Mutating a nanobody against 6-carboxy-5,6,7,8-tetrahydropterin synthase

The target is bacterial 6-carboxy-5,6,7,8-tetrahydropterin synthase: MYELTVRSHFDAAHFLKNYQGKCAHIHGHTWQVEVKIRGNNLDETGMLVDFSLVKKNLRAIAGQLDHSLLNDLAFFKDINPTAENISKIIFYKMEESLKEYPVSVNSVTVWESPGAAATFIKDEEEGGE

The starting nanobody, numbered sequentially rather than by an antibody scheme: QVQLQESGGGLVQSGGSLRLSCAASRNIIDLLDVGWYRQAPGNQRELVASITAGGRTYYVDSVKGRFTISRDIAENTVYLQMNSLNPEDTAVYYCKGENWRRGRFYAYWGKGTQVTVSS

This is the structural model for those sequences.
């Protein structure tokens, strides 16, 4: 089994509803993002999937979040834009973007600061089968 | 189920313009994050432009300054105005809608509309 790692970042503001502390007020981060992709079979050029494709897809997703207030996105209408929820959203966006390829998204990690990150890993039971 | 229908594709000469439309089957276009994607023969489908439910736009570098994405809530439609077209823009263009409900991600694709730019 092979695993590819790609990284990107975006600058975005957020605040947390129903929270007591500094995160209850609008503030910004440079969010670092890491995506891990897995698969078993290389193509005829020896690649699991082209790095440039995966990086382009992640950059597009990061660009959709960049220079925004995350609370204004449809995804965060009913949930707080925590690092946990941001990692989950990026996971499913990446999964959808790669659905035509014989690979799977293993994890997405989002750093809100150099010392604090959340990783989303999809449970097999949530995937249905 | 949400259905998206693209229209406005066709044949245009280099330097010309087209406007693509993406209409939703239900009155929910203001609740979706909407993206335009394109796929040329032998290539991978790629994002071109997107607009969030809140109205924030994003463009890939290759179309910045030439393409404009917009939303008309009353018409339940998202538009892609494509100006200064060149042969490299030739592709099938797809509309994609995304939203979250109760922690679940949903994506909806249109069937695509062909854009052909002649030299």

All structures here, and all verdicts on whether a mutation helps, hurts or preserves binding, are computed rather than measured.

1. With serine in place of Ala107 in the nanobody's CDR3, predicted binding is improved. Alanine only rests against the target's Glu96, whereas the serine hydroxyl hydrogen bonds to it, a plausible source of the gain. Elsewhere, binder Asp33 picks up contacts with target Leu73 and Ala74, and binder Phe105 loses touch with Glu96. This variant becomes the parent sequence.

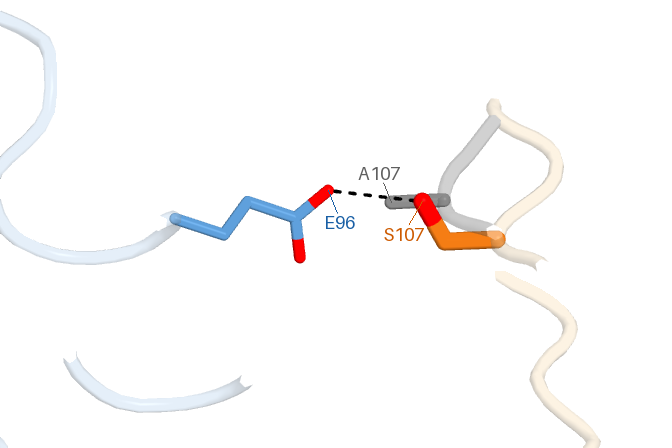
Serine in place of Ala107 beside target Glu96, with the old side chain gray, the new one orange and target residues blue. Throughout, dashed lines are the polar contacts of just the one model drawn; the discussion ignores those that don't recur across predictions.

2. Histidine in place of Arg56 (CDR2), together with tyrosine in place of Phe105 (CDR3), is strongly favored by the calculation. Arginine hydrogen bonds to the target backbone at Gly63, Asp66 and His67; the more compact histidine keeps the Asp66 bond and lies against His67 and Ser68. Tyrosine retains phenylalanine's packing on target Phe75, Tyr92 and Lys93 and adds a hydrogen bond to Glu96. This variant alone cannot divide the credit, and both mutations are carried forward.

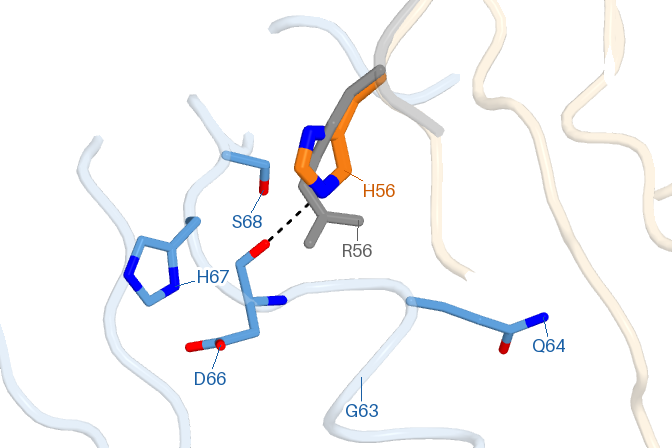
Histidine in place of Arg56, with target Gly63, Gln64, Asp66, His67 and Ser68.

3. Leucine in place of Tyr58 in CDR2 is computed to be very unfavorable. Both side chains sit on the target helix at Gly63 and Gln64, but binder Leu47 now loses its contact with target Ala60. Glycine leaves a flat patch on a helix, which an aromatic ring probably covers better than a branched side chain. Tyr58 stays.

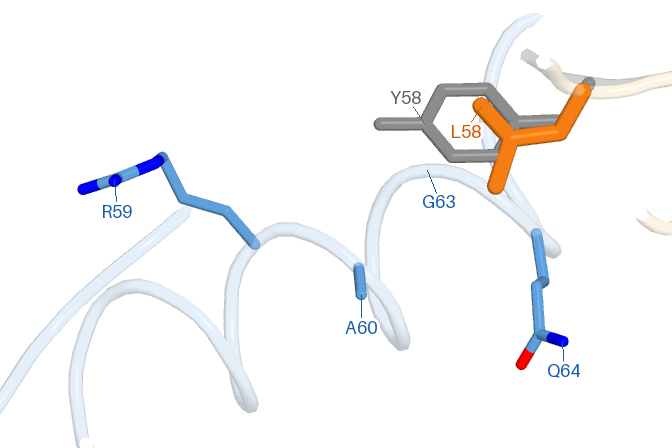
Leucine in place of Tyr58, facing target Arg59, Ala60, Gly63 and Gln64.

4. Glutamate in place of Leu31 in CDR1 leaves predicted binding essentially unchanged. Leucine only grazes target Ala74, and glutamate grazes Ala74 and Lys77. The opposite charges form no salt bridge, so this position seems too peripheral to matter much. The parent sequence is kept.

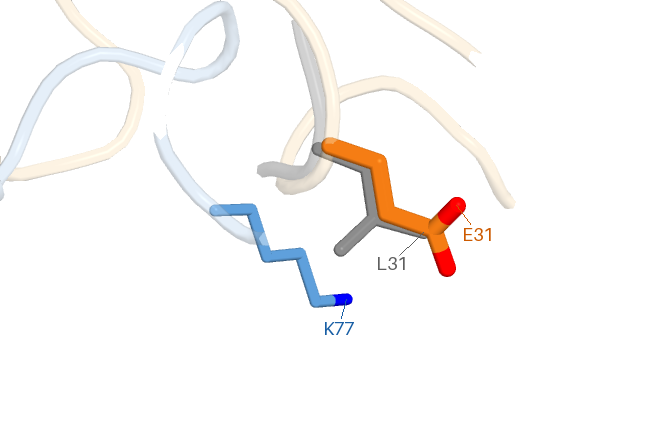
Glutamate in place of Leu31, near target Lys77.

5. Putting glutamine in place of Gly54 in CDR2 sharply reduces predicted binding. Glycine makes a backbone-to-backbone hydrogen bond with target Asp72. Glutamine still bonds to that backbone and packs on the residue, but binder Ala53 loses target Ala74 and binder His56 loses its packing on target His67. The added side chain likely disturbs the close fit of the loop, and it is not kept.

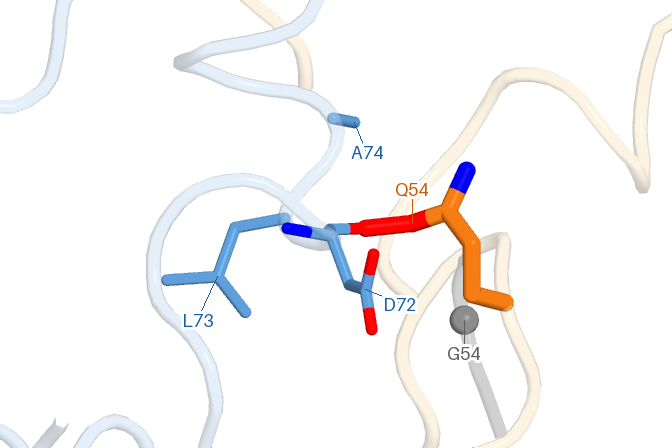
Glutamine in place of Gly54, with target Asp72, Leu73 and Ala74.

6. The CDR2 pair of tryptophan in place of Ala53 and valine in place of Tyr58 is heavily disfavored by the calculation. No reliable binding arrangement emerges, so there are no new contacts to read. In the parent sequence, Ala53 sits against target Ala74, where tryptophan may be too large, and Tyr58 covers Gly63 and Gln64. Either mutation could be responsible, and both are dropped.

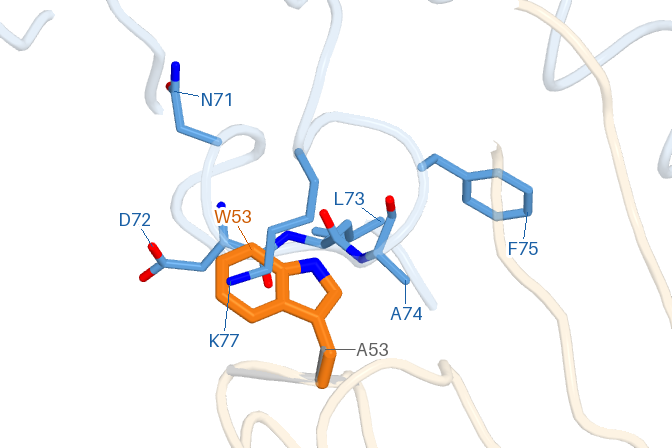
Tryptophan in place of Ala53, laid onto the earlier design's pose near target Asp72, Leu73, Ala74 and Lys77.

7. Asparagine in place of Thr52 in CDR2 improves predicted binding. Old and new residues both pack on target Leu73, so the direct contact does not explain the gain. Binder His56, however, acquires a hydrogen bond to the backbone of target His67, suggesting that asparagine helps the loop settle. This variant is the new parent sequence.

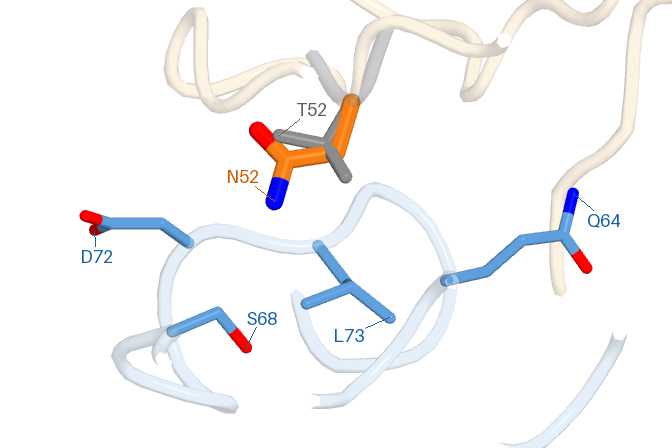
Asparagine in place of Thr52, with target Gln64, Ser68, Asp72 and Leu73.

8. On this updated parent sequence, glutamate in place of Leu31 again makes no appreciable difference to predicted binding. Either residue merely brushes target Ala74 and Lys77, consistent with a position at the rim of the interface. Leucine remains.

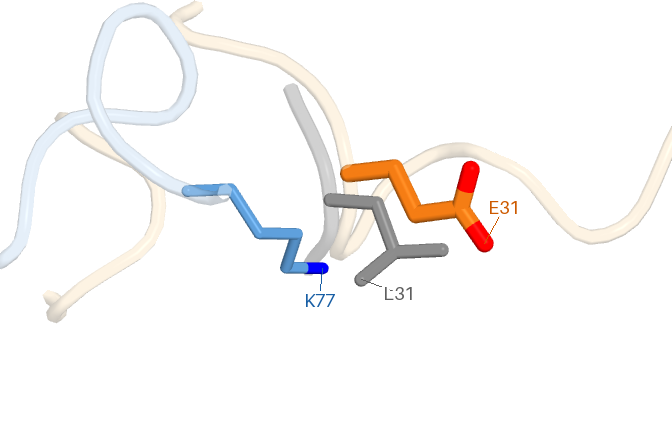
Glutamate in place of Leu31 in the updated parent sequence, near target Lys77.

9. Predicted binding is greatly reduced with tyrosine in place of Ala53 and threonine in place of Tyr58. The new tyrosine reaches beyond target Ala74 to Asp72, Leu73 and Lys77, while threonine hardly reaches Gly63 and Gln64. Losing the ring at 58 may be enough to explain this, given the leucine variant, so the effect at 53 stays unresolved. Neither mutation is retained.

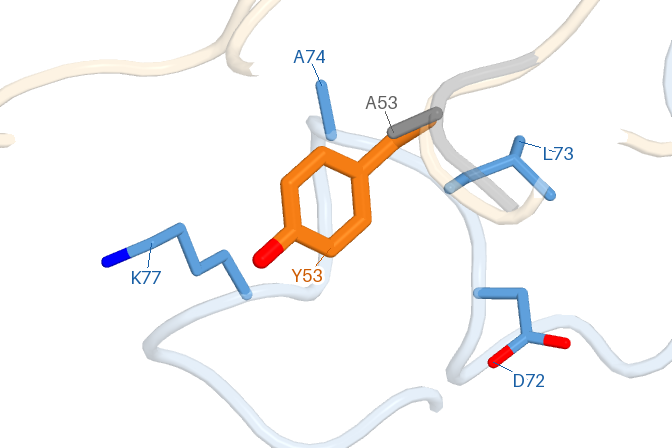
Tyrosine in place of Ala53, against target Asp72, Leu73, Ala74 and Lys77.

10. Threonine in place of Tyr105 in CDR3 is computed to be highly unfavorable. Tyrosine packs against target Phe75, Tyr92, Lys93 and Glu96 and hydrogen bonds to Glu96; with threonine, the complex cannot be modelled with confidence. Threonine has a hydroxyl too, but presumably lacks the reach and surface to fill this site. The parent sequence stands.

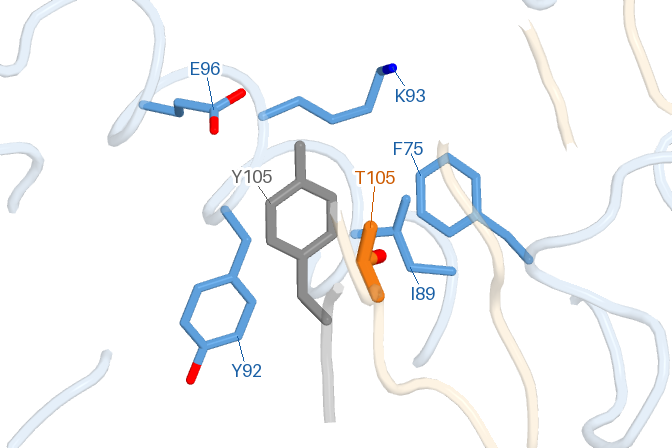
Threonine in place of Tyr105, laid onto the earlier design's pose among target Phe75, Ile89, Tyr92, Lys93 and Glu96.

11. Combining tryptophan in place of Asp33 (CDR1) with glycine in place of Ser50 (CDR2) lowers predicted binding severely. The model finds no dependable placement for this variant. Asp33 normally packs on target Leu73 and Ala74 and hydrogen bonds to the Ala74 backbone, while Ser50 only skims Gln64. That makes position 33 the likelier cause, though the pair cannot prove it. Both are discarded.

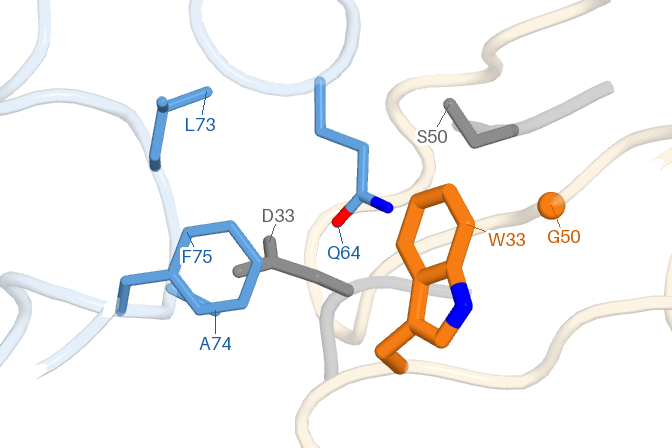
Tryptophan in place of Asp33 and glycine in place of Ser50, with target Gln64, Leu73, Ala74 and Phe75.

12. With valine in place of Trp100 in CDR3, predicted binding is about the same. Tryptophan spreads over target Phe75, Ile79, Lys88, Ile89 and Tyr92, whereas valine touches only Phe75. Binder Tyr105 also loses its hydrogen bond to target Glu96, and binder Lys96 comes close to the like-charged target Lys93. A new backbone hydrogen bond from binder Gly103 to target Lys88 may compensate, but the contacts do not fully explain the tolerance. Trp100 is retained.

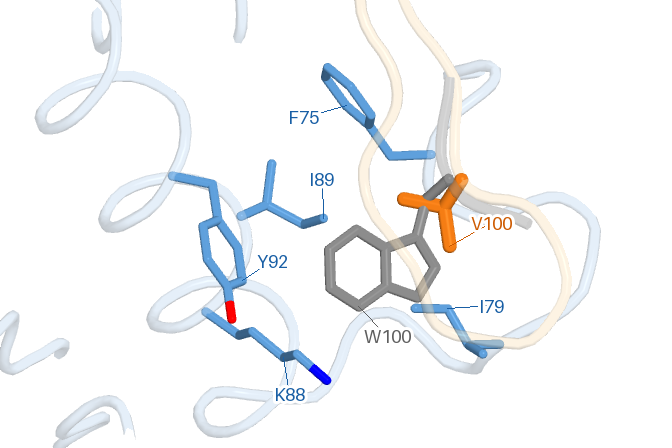
Valine in place of Trp100, with target Phe75, Ile79, Lys88, Ile89 and Tyr92.

13. Phenylalanine in place of Tyr105, a reversion, is neither favored nor disfavored by the calculation. The ring still packs on target Phe75, Tyr92 and Lys93, but the contact and hydrogen bond with Glu96 disappear. Alongside the threonine variant, this suggests that the ring matters and the hydroxyl is optional. It also points to His56 as the main contributor in variant 2, although the background now differs. The parent sequence keeps tyrosine.

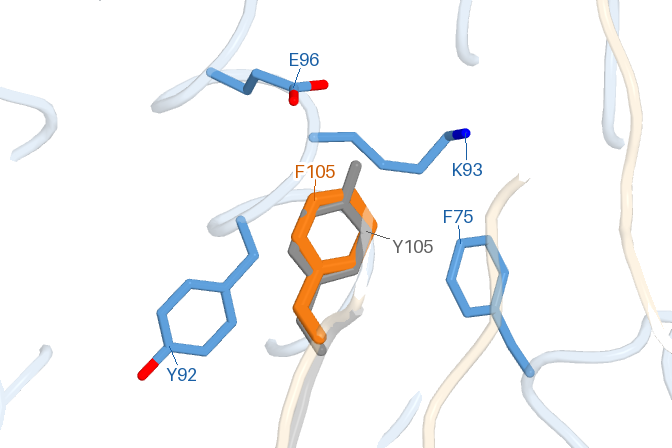
Phenylalanine in place of Tyr105, with target Phe75, Tyr92, Lys93 and Glu96.

14. Tyrosine in place of Asp33, with no other mutation, is strongly disfavored by the calculation. As in the tryptophan variant, no trustworthy complex results. A large ring probably cannot reproduce aspartate's snug fit against target Leu73 and Ala74 or its hydrogen bond to the Ala74 backbone. Asp33 stays.

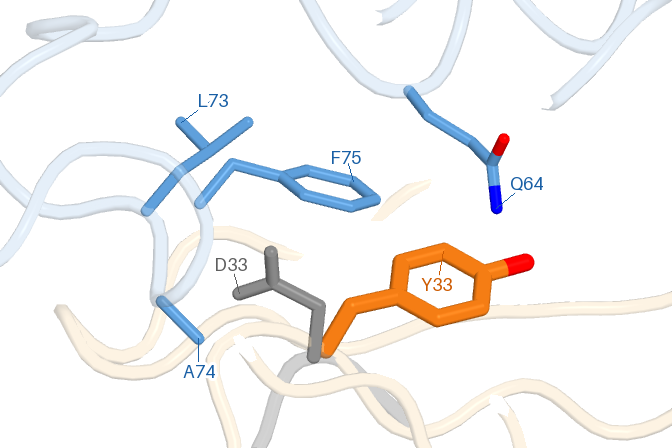
Tyrosine in place of Asp33, laid onto the earlier design's pose near target Gln64, Leu73, Ala74 and Phe75.

15. Predicted binding is unchanged by histidine in place of Asn99 in CDR3. Both residues make only glancing contact with target Ala74 and Phe75, so there seems little to gain or lose. The mutation is not adopted.

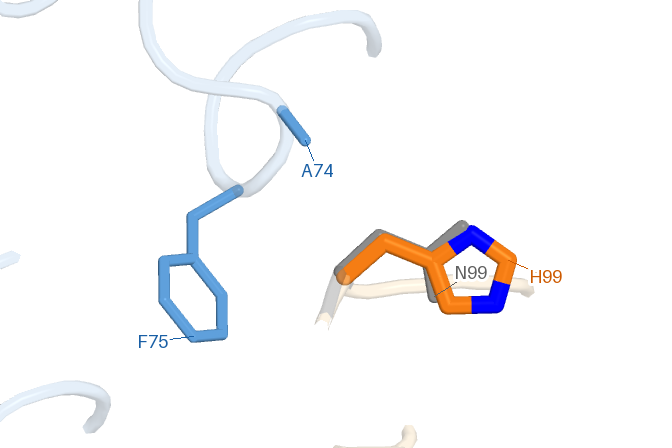
Histidine in place of Asn99, near target Ala74 and Phe75.

16. Leucine in place of Asp33 plus glycine in place of Tyr58 is computed to be markedly unfavorable. The nanobody docks differently: leucine touches target Leu73 without the hydrogen bond to Ala74, and position 58 leaves Gly63 and Gln64, just brushing Ala74. Leucine is close to aspartate in size, so polarity may matter at 33, but the missing ring at 58 confounds that reading. Neither mutation is kept.

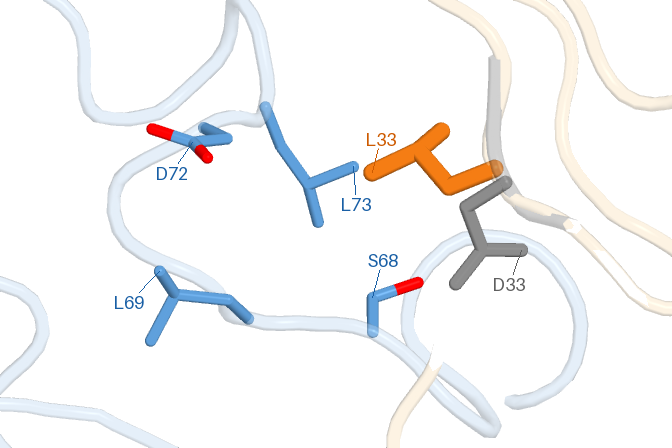
Leucine in place of Asp33, with the old binder laid onto the new pose near target Ser68, Leu69, Asp72 and Leu73.

The best design overall is variant 7, carrying Asn52, His56, Tyr105 and Ser107. Its predicted binding is much improved over the start, and its interface is modelled with confidence.

Its sequence is: QVQLQESGGGLVQSGGSLRLSCAASRNIIDLLDVGWYRQAPGNQRELVASINAGGHTYYVDSVKGRFTISRDIAENTVYLQMNSLNPEDTAVYYCKGENWRRGRYYSYWGKGTQVTVSS

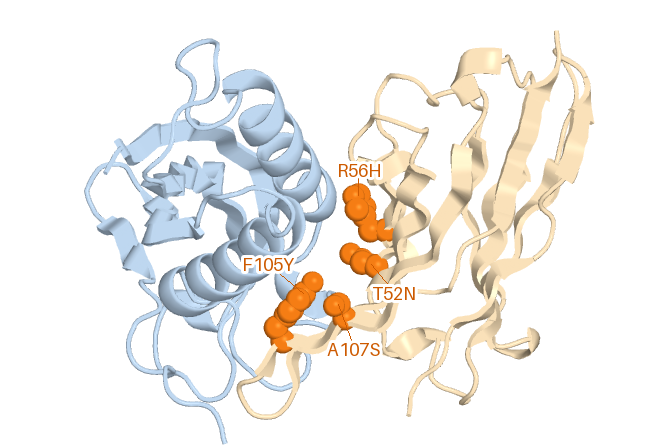
The whole final complex, with the target pale blue, the binder pale orange and side chains that differ from the start as orange spheres.

For this target, the predictions favor aromatic rings at two binder positions: tyrosine at 58 over target Gly63 and Gln64, and tyrosine or phenylalanine at 105 against target Phe75, Tyr92 and Lys93. Along the target's stretch from Asp66 to Ala74, they favor compact residues and hydrogen bonds to the backbone, with binder Asp33, Asn52, Gly54 and His56 as the preferred set.

Target Glu96 suits polar partners, including binder Ser107, Trp109 and Lys96. The final model also has salt bridges from binder Glu46 to target Lys56 and from binder Glu98 to target Lys93, though neither was tested by mutation.

Binder positions 31, 99 and even 100 tolerate the substitutions tried. The calculations argue against bulky rings at 33, glutamine at 54, and smaller nonaromatic residues at 58 or 105. Large residues at 53 also warrant caution, but they were only tried together with the loss of Tyr58.